# Designing a minibinder against a DGC domain protein

A leucine at the start of a helix stands out on the target, a DGC domain protein from Colwelliaceae: side chains from the first and third helices of an 85-residue minibinder close around it.

Target sequence: MSNVHKLSKIISDEKNCKPIVYSCSGCSNLAQMAHNISLTLDGDGIAEMSCVAGVVGKIEPIMAMANSGRPIIAIDGCALGCTKACLDKSGIKTDHYFKISDLGFEKRDKWDDSLTENTVAMKSVYASLIEAGIGFTQ

Starting binder: MADRRRRRRRRAARLLNRLLRRRLRREARQQARLLRLAGLPEEAEEFEEEIDSLLANVDDLDFEQLSEVFDKAAEVIDRNARRLQ

Folding the sequences together gives this model.
Amino acid sequence: MSNVHKLSKIISDEKNCKPIVYSCSGCSNLAQMAHNISLTLDGDGIAEMSCVAGVVGKIEPIMAMANSGRPIIAIDGCALGCTKACLDKSGIKTDHYFKISDLGFEKRDKWDDSLTENTVAMKSVYASLIEAGIGFTQ
Amino acid sequence: MADRRRRRRRRAARLLNRLLRRRLRREARQQARLLRLAGLPEEAEEFEEEIDSLLANVDDLDFEQLSEVFDKAAEVIDRNARRLQ
């Protein structure tokens, strides 16, 4: 078996295992939580963060990544579901969707940050990914 | 199946421990500094001791135990932040 075949298999397996995460870009406390969780997932190597605005704008390298066959995670802050809607209208199917507002937090100003709410949201997203087997399969 | 789920939970626990402990300690230090600037050094010391007690020995906790400890620590910090307003 040649080294090219071994390398091709390794690249394919990594691509199929590591999800891509998109979050909303709103200006509320809930939007900030969604964004921070996405950054954390990327920093922990659980997912790769990408730009939902680039998906809407059909920017070639971003769309290539979105269409790669990797699992898609979408995290929305408020009930409007802007991230999910953007992905849907761009033809990108989400494999795992989390809406922070479903945790019952009030939508407040971006400066009205709550450490308690952030902690609950972070744990809830991580638990849901574990249960789905997404991002924690290794 | 159960072994894979257990391994995923342990990995998640280690990641959350590192992330949340670092963030909670940073926030607690900021709050204690604000208490001292407000002329409340004894309150700052009590708050620091409470946070240190809650976060002692978190390295060996599983996901659910870590979750509970961090919820308590976050509540203490948020309660203190509201006192400073």

This leucine, target Leu115, meets binder Arg23, Leu24, Glu27, Ala74, Ile77 and Asp78. The binder's first helix also covers target Met122, Tyr126, Ile130 and Phe136, while its third makes polar contacts with target Lys123.

All structures and binding outcomes here are computed, with no measurements behind them. Each design mutates the reference, the best binder so far, and its mutations carry forward only if it becomes the new reference.

## 1. Arg23→Ile and Asp78→Glu

Versus the reference, the Arg23→Ile and Asp78→Glu design is predicted to be the weaker binder. In the reference, both residues touch target Leu115, and Asp78 hydrogen-bonds to target Ser114, Thr116 and the backbone at the start of that helix. Glutamate may be too long for this arrangement, but the design has no reliable pose, and either mutation could be responsible.

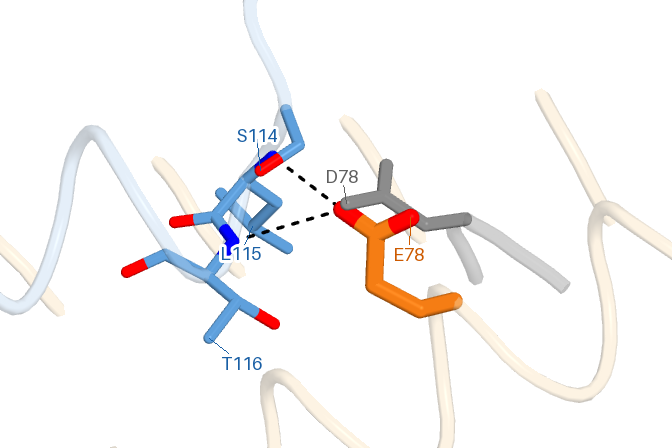
Asp78→Glu beside target Ser114, Leu115 and Thr116, with the old side chain gray, the new one orange and target residues blue. These views use one predicted model apiece and draw its polar contacts as dashes; the description keeps to bonds found in a majority of the models.

## 2. Leu15→Arg

The Leu15→Arg design is predicted to lose affinity for the target. Leu15 rests against target Asp44 and Ile46. Arginine could in principle pair with the aspartate, but in this binder the leucine's packing seems to be worth more. Where the arginine sits is uncertain.

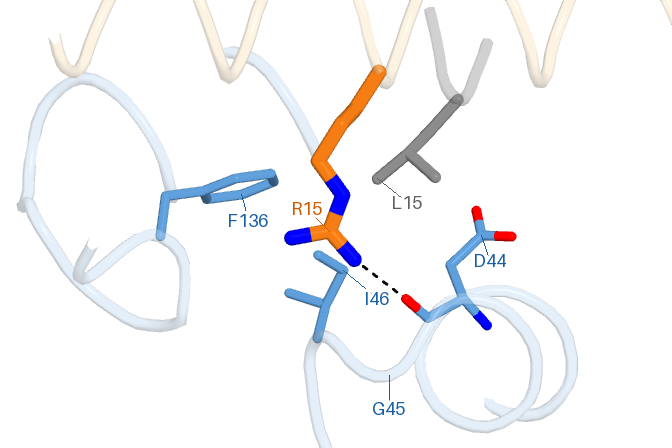
Leu15→Arg near target Asp44, Ile46 and Phe136.

## 3. Arg8→Lys and Asp71→Glu

With Arg8→Lys and Asp71→Glu, modelled binding parallels that of the reference, which stays in place. Both mutations preserve charge. Lys8 only grazes target Phe136, where Arg8 packs, while Glu71 keeps the salt bridge to target Lys123 and adds packing against it and Val120. Binder Leu15 gains target Phe136, and binder Asp78 loses its hydrogen bond to target Ser114. These shifts may cancel.

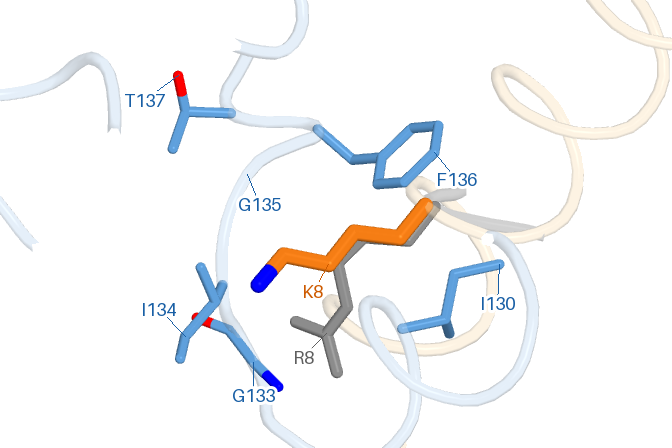
Arg8→Lys near target Ile130 and Phe136.

## 4. Arg11→His and Glu27→Gln

The Arg11→His and Glu27→Gln design is modelled as a weaker binder than the reference. Arg11 only brushes the target around Asp44 and Gln138, and Glu27 lies against target Leu115. Both mutations remove a charge, but with no dependable model of the new complex, the contacts do not explain the loss.

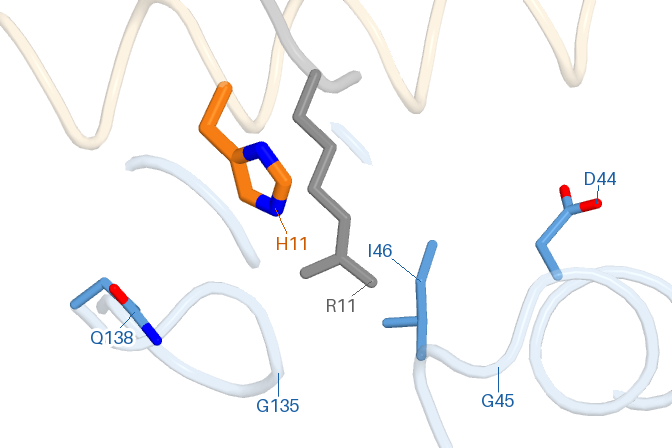
Arg11→His near target Asp44, Ile46 and Gln138.

## 5. Arg5→Asn and Arg23→Leu

The Arg5→Asn and Arg23→Leu design is expected to lose affinity. Arg5 forms a salt bridge with target Glu131, which a short, neutral asparagine cannot reproduce, and Arg23 leans on target Leu115. Losing the charge pair may contribute, though neither new side chain can be placed reliably.

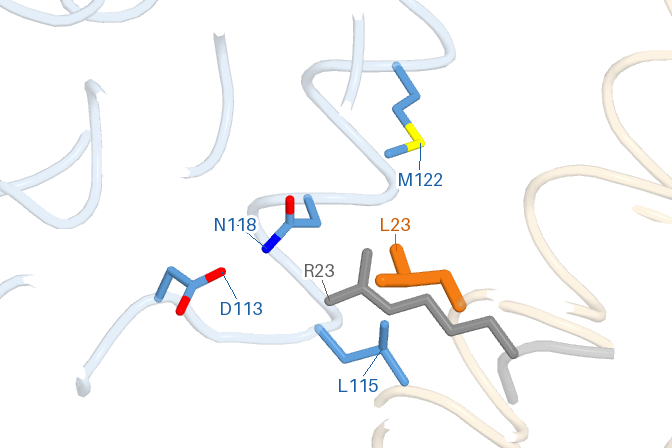
Arg23→Leu near target Leu115, Asn118 and Met122.

## 6. Arg11→Leu and Arg23→Met

With Arg11→Leu and Arg23→Met, predicted binding falls short of the reference. Hydrophobic residues replace the peripheral Arg11 and the Arg23 that meets target Leu115, and the pose becomes uncertain. Less positive charge near acidic target residues such as Asp44 is one possible cause.

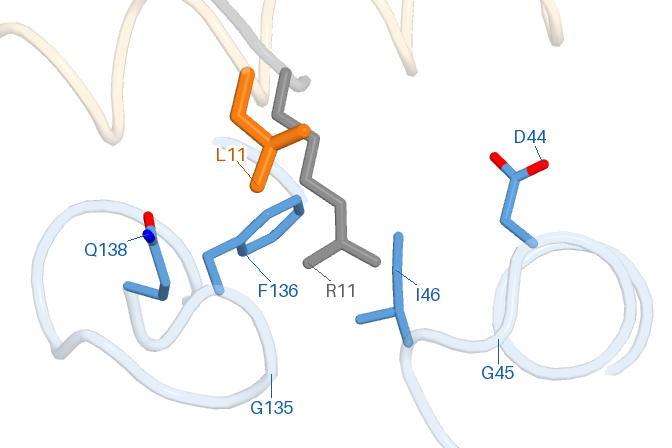
Arg11→Leu near target Asp44, Ile46 and Phe136.

## 7. Arg8→Met and Ala74→Gln

Compared with the reference, the Arg8→Met and Ala74→Gln design is expected to be the weaker binder. Arg8 lies on target Phe136, while Ala74 sits close against target Leu115 and Thr116, with a backbone hydrogen bond to the latter. Glutamine may crowd that spot, but no trustworthy pose confirms this or clears Met8.

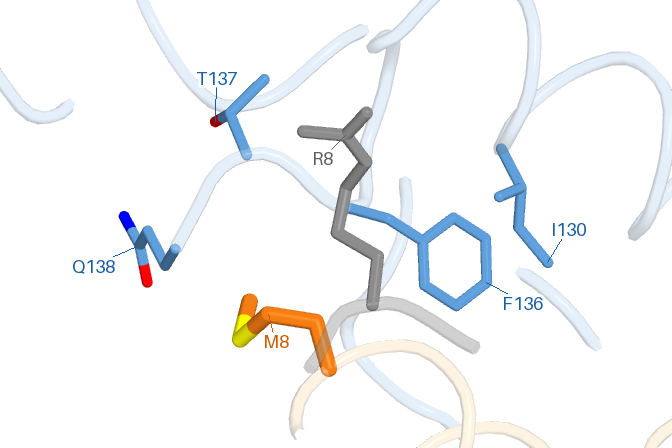
Arg8→Met, laid onto the reference pose, near target Ile130 and Phe136.

## 8. Gln30→Arg

The Gln30→Arg design is predicted to lose affinity. Gln30, in the first helix, makes no lasting contact with the target, and the mutant has no well-defined bound position. Contacts leave this result unexplained; another positive charge on an arginine-rich helix might act indirectly.

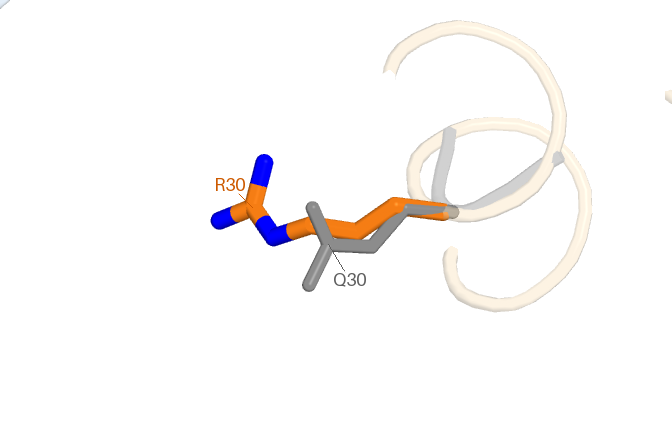
Gln30→Arg, laid onto the reference pose, with no target residue close enough to draw.

## 9. Ala13→Tyr

The Ala13→Tyr design far outperforms the reference in predicted binding and becomes the new reference. Ala13 has no stable target contact, whereas tyrosine packs against target Ala127 and Ile130 and hydrogen-bonds to Glu131. A ring with a polar tip appears well suited to a hydrophobic patch edged by a carboxylate.

Nearby, binder Arg9 takes over the salt bridge to target Glu131 from Arg5, and binder Arg8 leaves target Phe136. Binder Leu15 trades target Asp44 for Phe136, and binder Leu16 gains target Ile130.

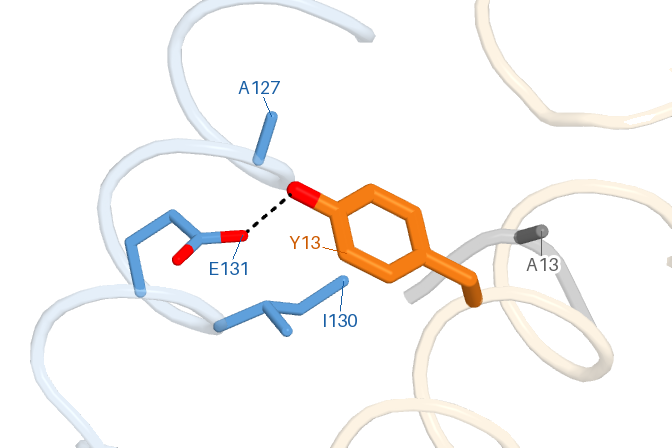
Ala13→Tyr beside target Ala127, Ile130 and Glu131, with the old binder laid onto the new pose.

## 10. Arg23→Phe and Leu24→Gln

Versus the new reference, the Arg23→Phe and Leu24→Gln design is predicted to be a much weaker binder. In this reference, Arg23 touches target Thr40 and Met122 and pairs with Asp44, while binder Leu24 covers target Leu115. The new pose is unresolved, but phenylalanine cannot form the salt bridge and glutamine is a poorer partner for leucine, so both may contribute.

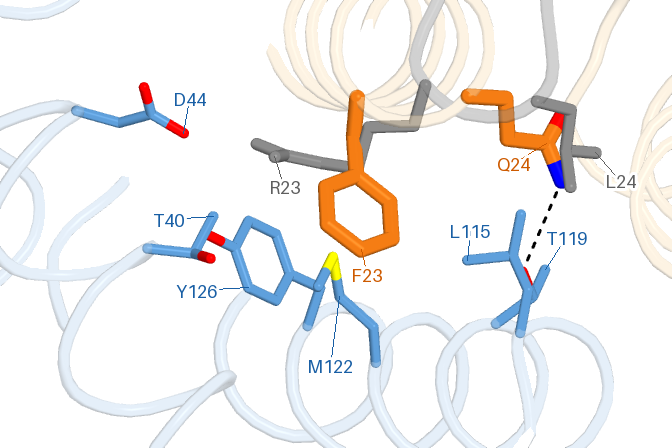
Arg23→Phe and Leu24→Gln near target Thr40, Asp44, Leu115 and Met122.

## 11. Leu15→Arg

The Leu15→Arg design, now carrying Tyr13, is expected to roughly keep the affinity of the reference and is not adopted. Arginine preserves the leucine's contact with target Phe136 and adds a hydrogen bond to the backbone of target Asp44. The same mutation is unfavorable in design 2, so its effect appears to depend on the surrounding interface.

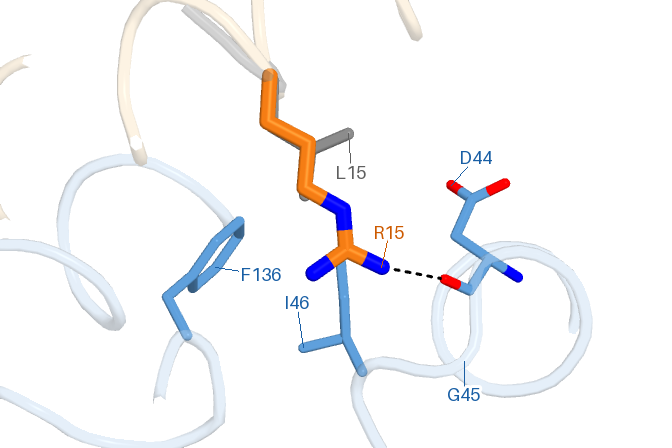
Leu15→Arg beside target Asp44, Gly45, Ile46 and Phe136.

## 12. Leu20→Ile and Arg23→Phe

The Leu20→Ile and Arg23→Phe design greatly underperforms the reference in modelled binding. Both original residues touch target Met122, and Arg23 also pairs with target Asp44. Reshaping neighboring side chains while removing a salt bridge may spoil the fit, although no credible pose is available to show it.

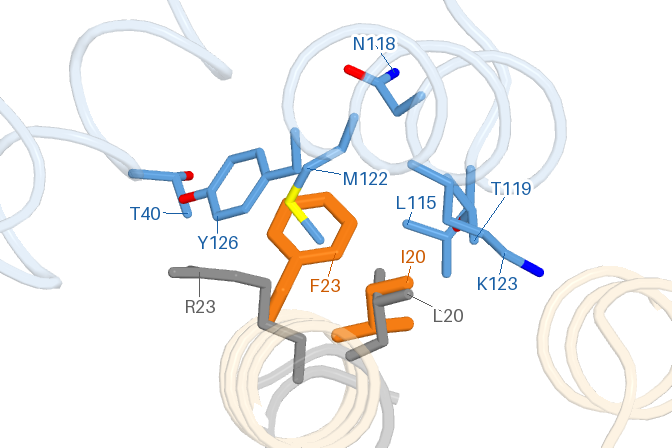
Leu20→Ile and Arg23→Phe near target Leu115, Met122 and Tyr126.

## 13. Leu24→Asn and Asp71→Asn

Against the reference, the Leu24→Asn and Asp71→Asn design is expected to be far weaker at binding. Asn24 barely reaches target Leu115, where leucine packs, and Asn71 reduces the salt bridge with target Lys123 to a hydrogen bond. Binder Leu19 gains target Tyr126, and binder Ala74 loses target Thr119. Lost hydrophobic cover and lost charge pairing are both plausible causes.

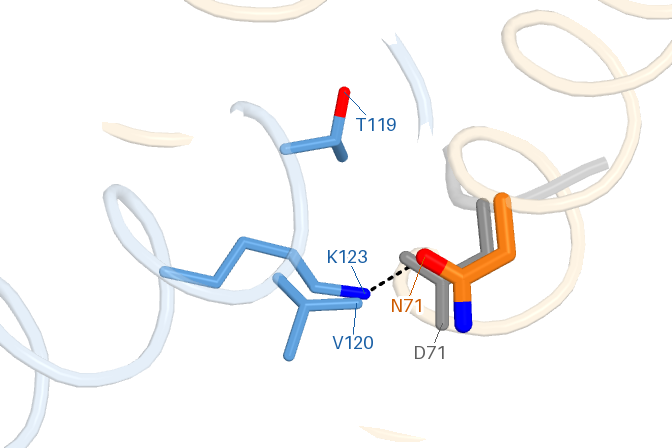
Asp71→Asn near target Thr119, Val120 and Lys123.

## 14. Leu16→Ala and Leu66→Gln

The Leu16→Ala and Leu66→Gln design is predicted to gain affinity and becomes the reference. Position 16 keeps target Tyr126 and exchanges Ile130 for Phe136, while binder Leu19 gains target Ile46 and Tyr126. Binder Arg23, Ser67 and Ala74 give up some packing. A smaller residue at 16 may let the helix settle differently. Position 66, in the third helix, has no steady target contact before or after, but could contribute indirectly.

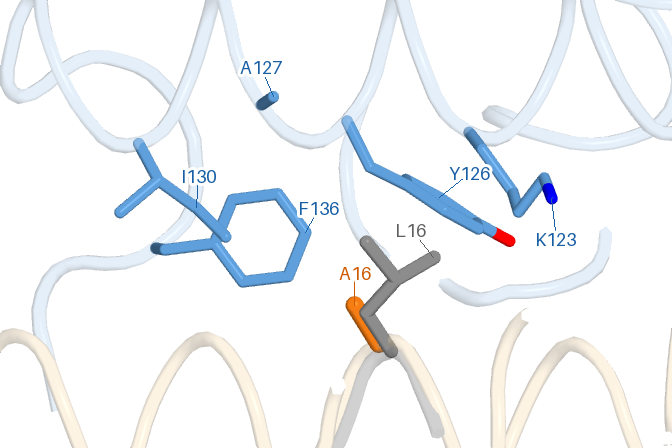
Leu16→Ala near target Tyr126, Ile130 and Phe136.

## 15. Tyr13→Asp and Glu27→Ile

With Tyr13→Asp and Glu27→Ile, computed binding falls far below the reference. Aspartate removes the ring that covers target Ala127 and Ile130 and would bring a negative charge near target Glu131. That is a likely cause, but the pose is uncertain, and replacing Glu27 beside target Leu115 may matter too.

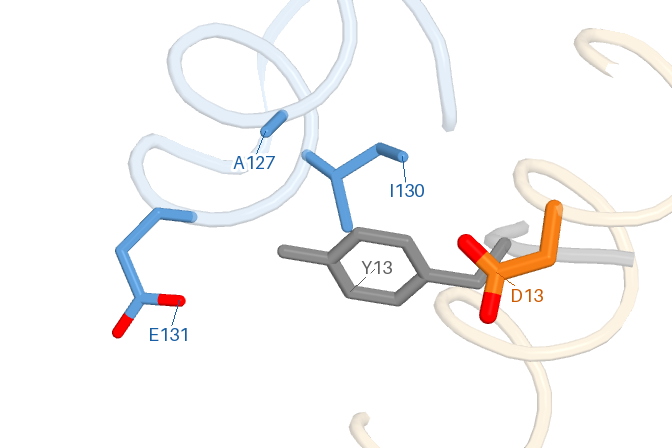
Tyr13→Asp near target Ala127, Ile130 and Glu131.

## 16. Arg23→Phe

The Arg23→Phe design is predicted to be about as good a binder as the reference, which is retained. Here Arg23 only skims the target, so there may be less to lose than in designs 10 and 12. Phenylalanine packs against target Leu115 and Met122, and binder Arg22 pairs with target Asp44. In exchange, binder Ala12 loses target Phe136 and binder Leu19 loses target Tyr126.

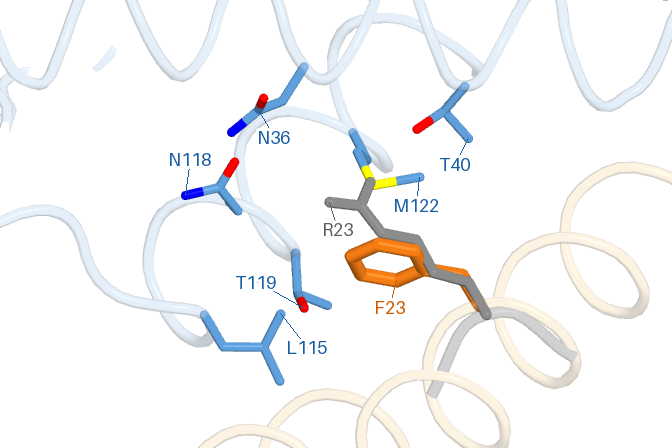
Arg23→Phe near target Thr40, Leu115 and Met122.

## 17. Leu15→Met and Asp78→Pro

The Leu15→Met and Asp78→Pro design is expected to lose a great deal of affinity. Leu15 touches target Phe136, and Asp78 hydrogen-bonds to the backbone of target Leu115 and Thr116. Proline's side chain cannot make those bonds and tends to disrupt helices. It is the likelier cause, though it is not tested alone and no clear pose emerges.

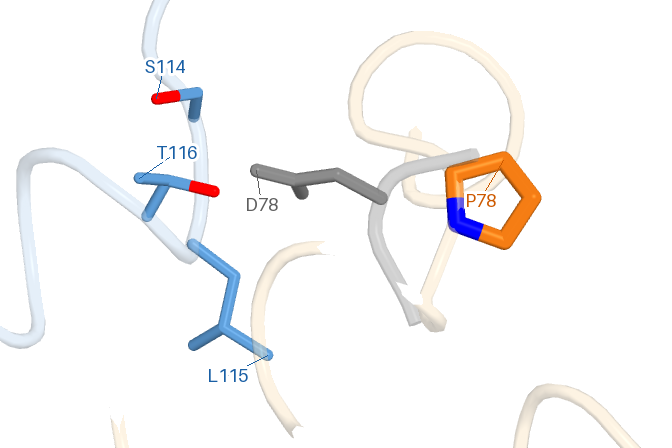
Asp78→Pro, laid onto the reference pose, near target Ser114, Leu115 and Thr116.

## 18. Arg8→Asn and Ser67→Gln

The Arg8→Asn and Ser67→Gln design trails the reference by a wide margin in predicted binding. Arg8 no longer contacts the target consistently, whereas Ser67 hydrogen-bonds to target Lys123. The longer glutamine may not fit there, but its placement is unknown, and Asn8 could also destabilize the first helix.

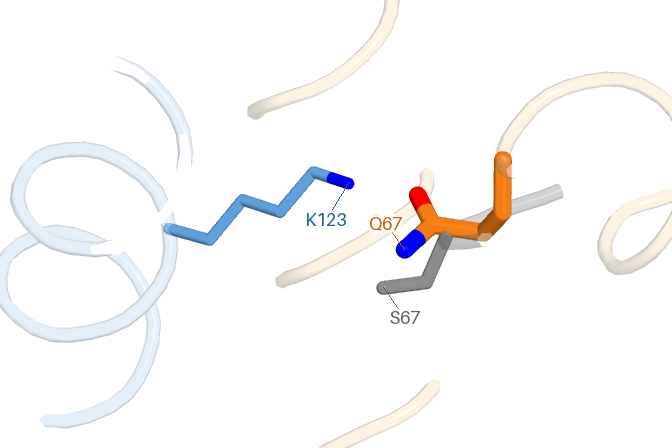
Ser67→Gln beside target Lys123.

## 19. Leu19→Met and Leu20→Ile

Versus the reference, the Leu19→Met and Leu20→Ile design is predicted to be the stronger binder, and both mutations are kept. Met19 retains target Asp44, Ile46 and Tyr126 and also reaches Phe136. Ile20, like the leucine, touches target Met122, Lys123 and Tyr126. Methionine's flexible reach may help, though the two effects cannot be separated.

Elsewhere, binder Leu15, Arg22 and Arg23 gain target Ile46, Asp44 and Leu115, respectively, and binder Ala74 loses target Thr119.

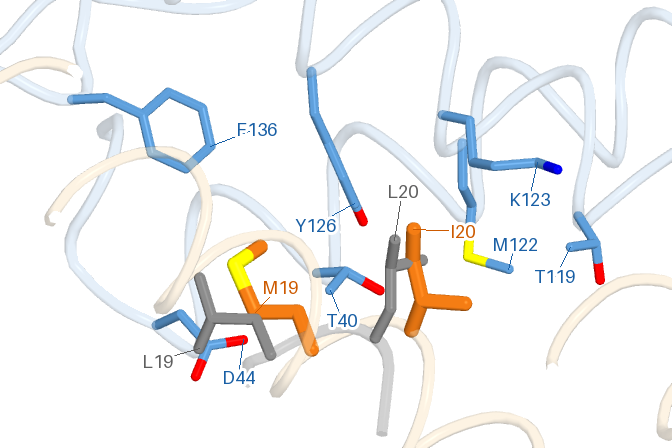
Leu19→Met and Leu20→Ile near target Asp44, Met122, Tyr126 and Phe136.

## What the target wants from a binder

Design 19 is the best overall, with a confidently modelled interface and far better predicted binding than the start. It carries Ala13→Tyr, Leu16→Ala, Leu19→Met, Leu20→Ile and Leu66→Gln.

Final binder: MADRRRRRRRRAYRLANRMIRRRLRREARQQARLLRLAGLPEEAEEFEEEIDSLLANVDDLDFEQQSEVFDKAAEVIDRNARRLQ

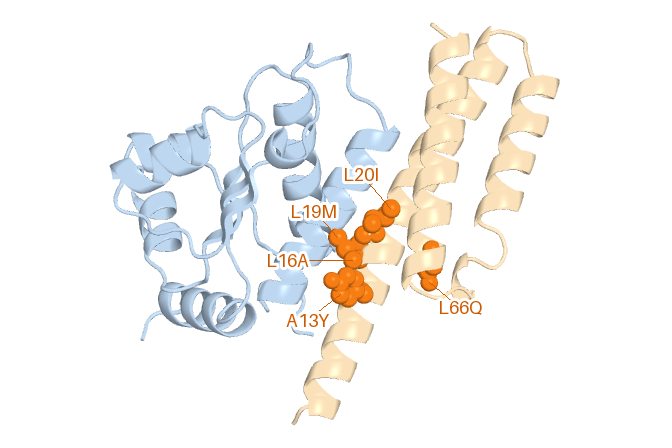
The final complex, with the target pale blue, the binder pale orange and side chains that differ from the start as orange spheres.

On the binder's first helix, the predictions most clearly favor tyrosine at 13, covering target Ala127 and Ile130 and bonding to Glu131. The favored design also has small residues at 12 and 16 and larger hydrophobic ones at 15, 19 and 20, spread over target Ile46, Met122, Tyr126 and Phe136. At the edges, binder Arg9 and Arg22 pair with target Glu131 and Asp44.

Around target Leu115, the predictions favor keeping binder Leu24, Ala74 and Ile77 for packing, with Asp78 bonding to the target backbone. Target Lys123 is served by serine at binder position 67 and an acidic residue at 71.

The predictions disfavor aspartate at 13, polar residues at 24, glutamine at 67 or 74, a neutral residue at 71 and replacement of Asp78, although each caution rests on paired mutations. Positions 15 and 23 appear to depend on context, so substitutions there are worth reassessing whenever their neighbors change.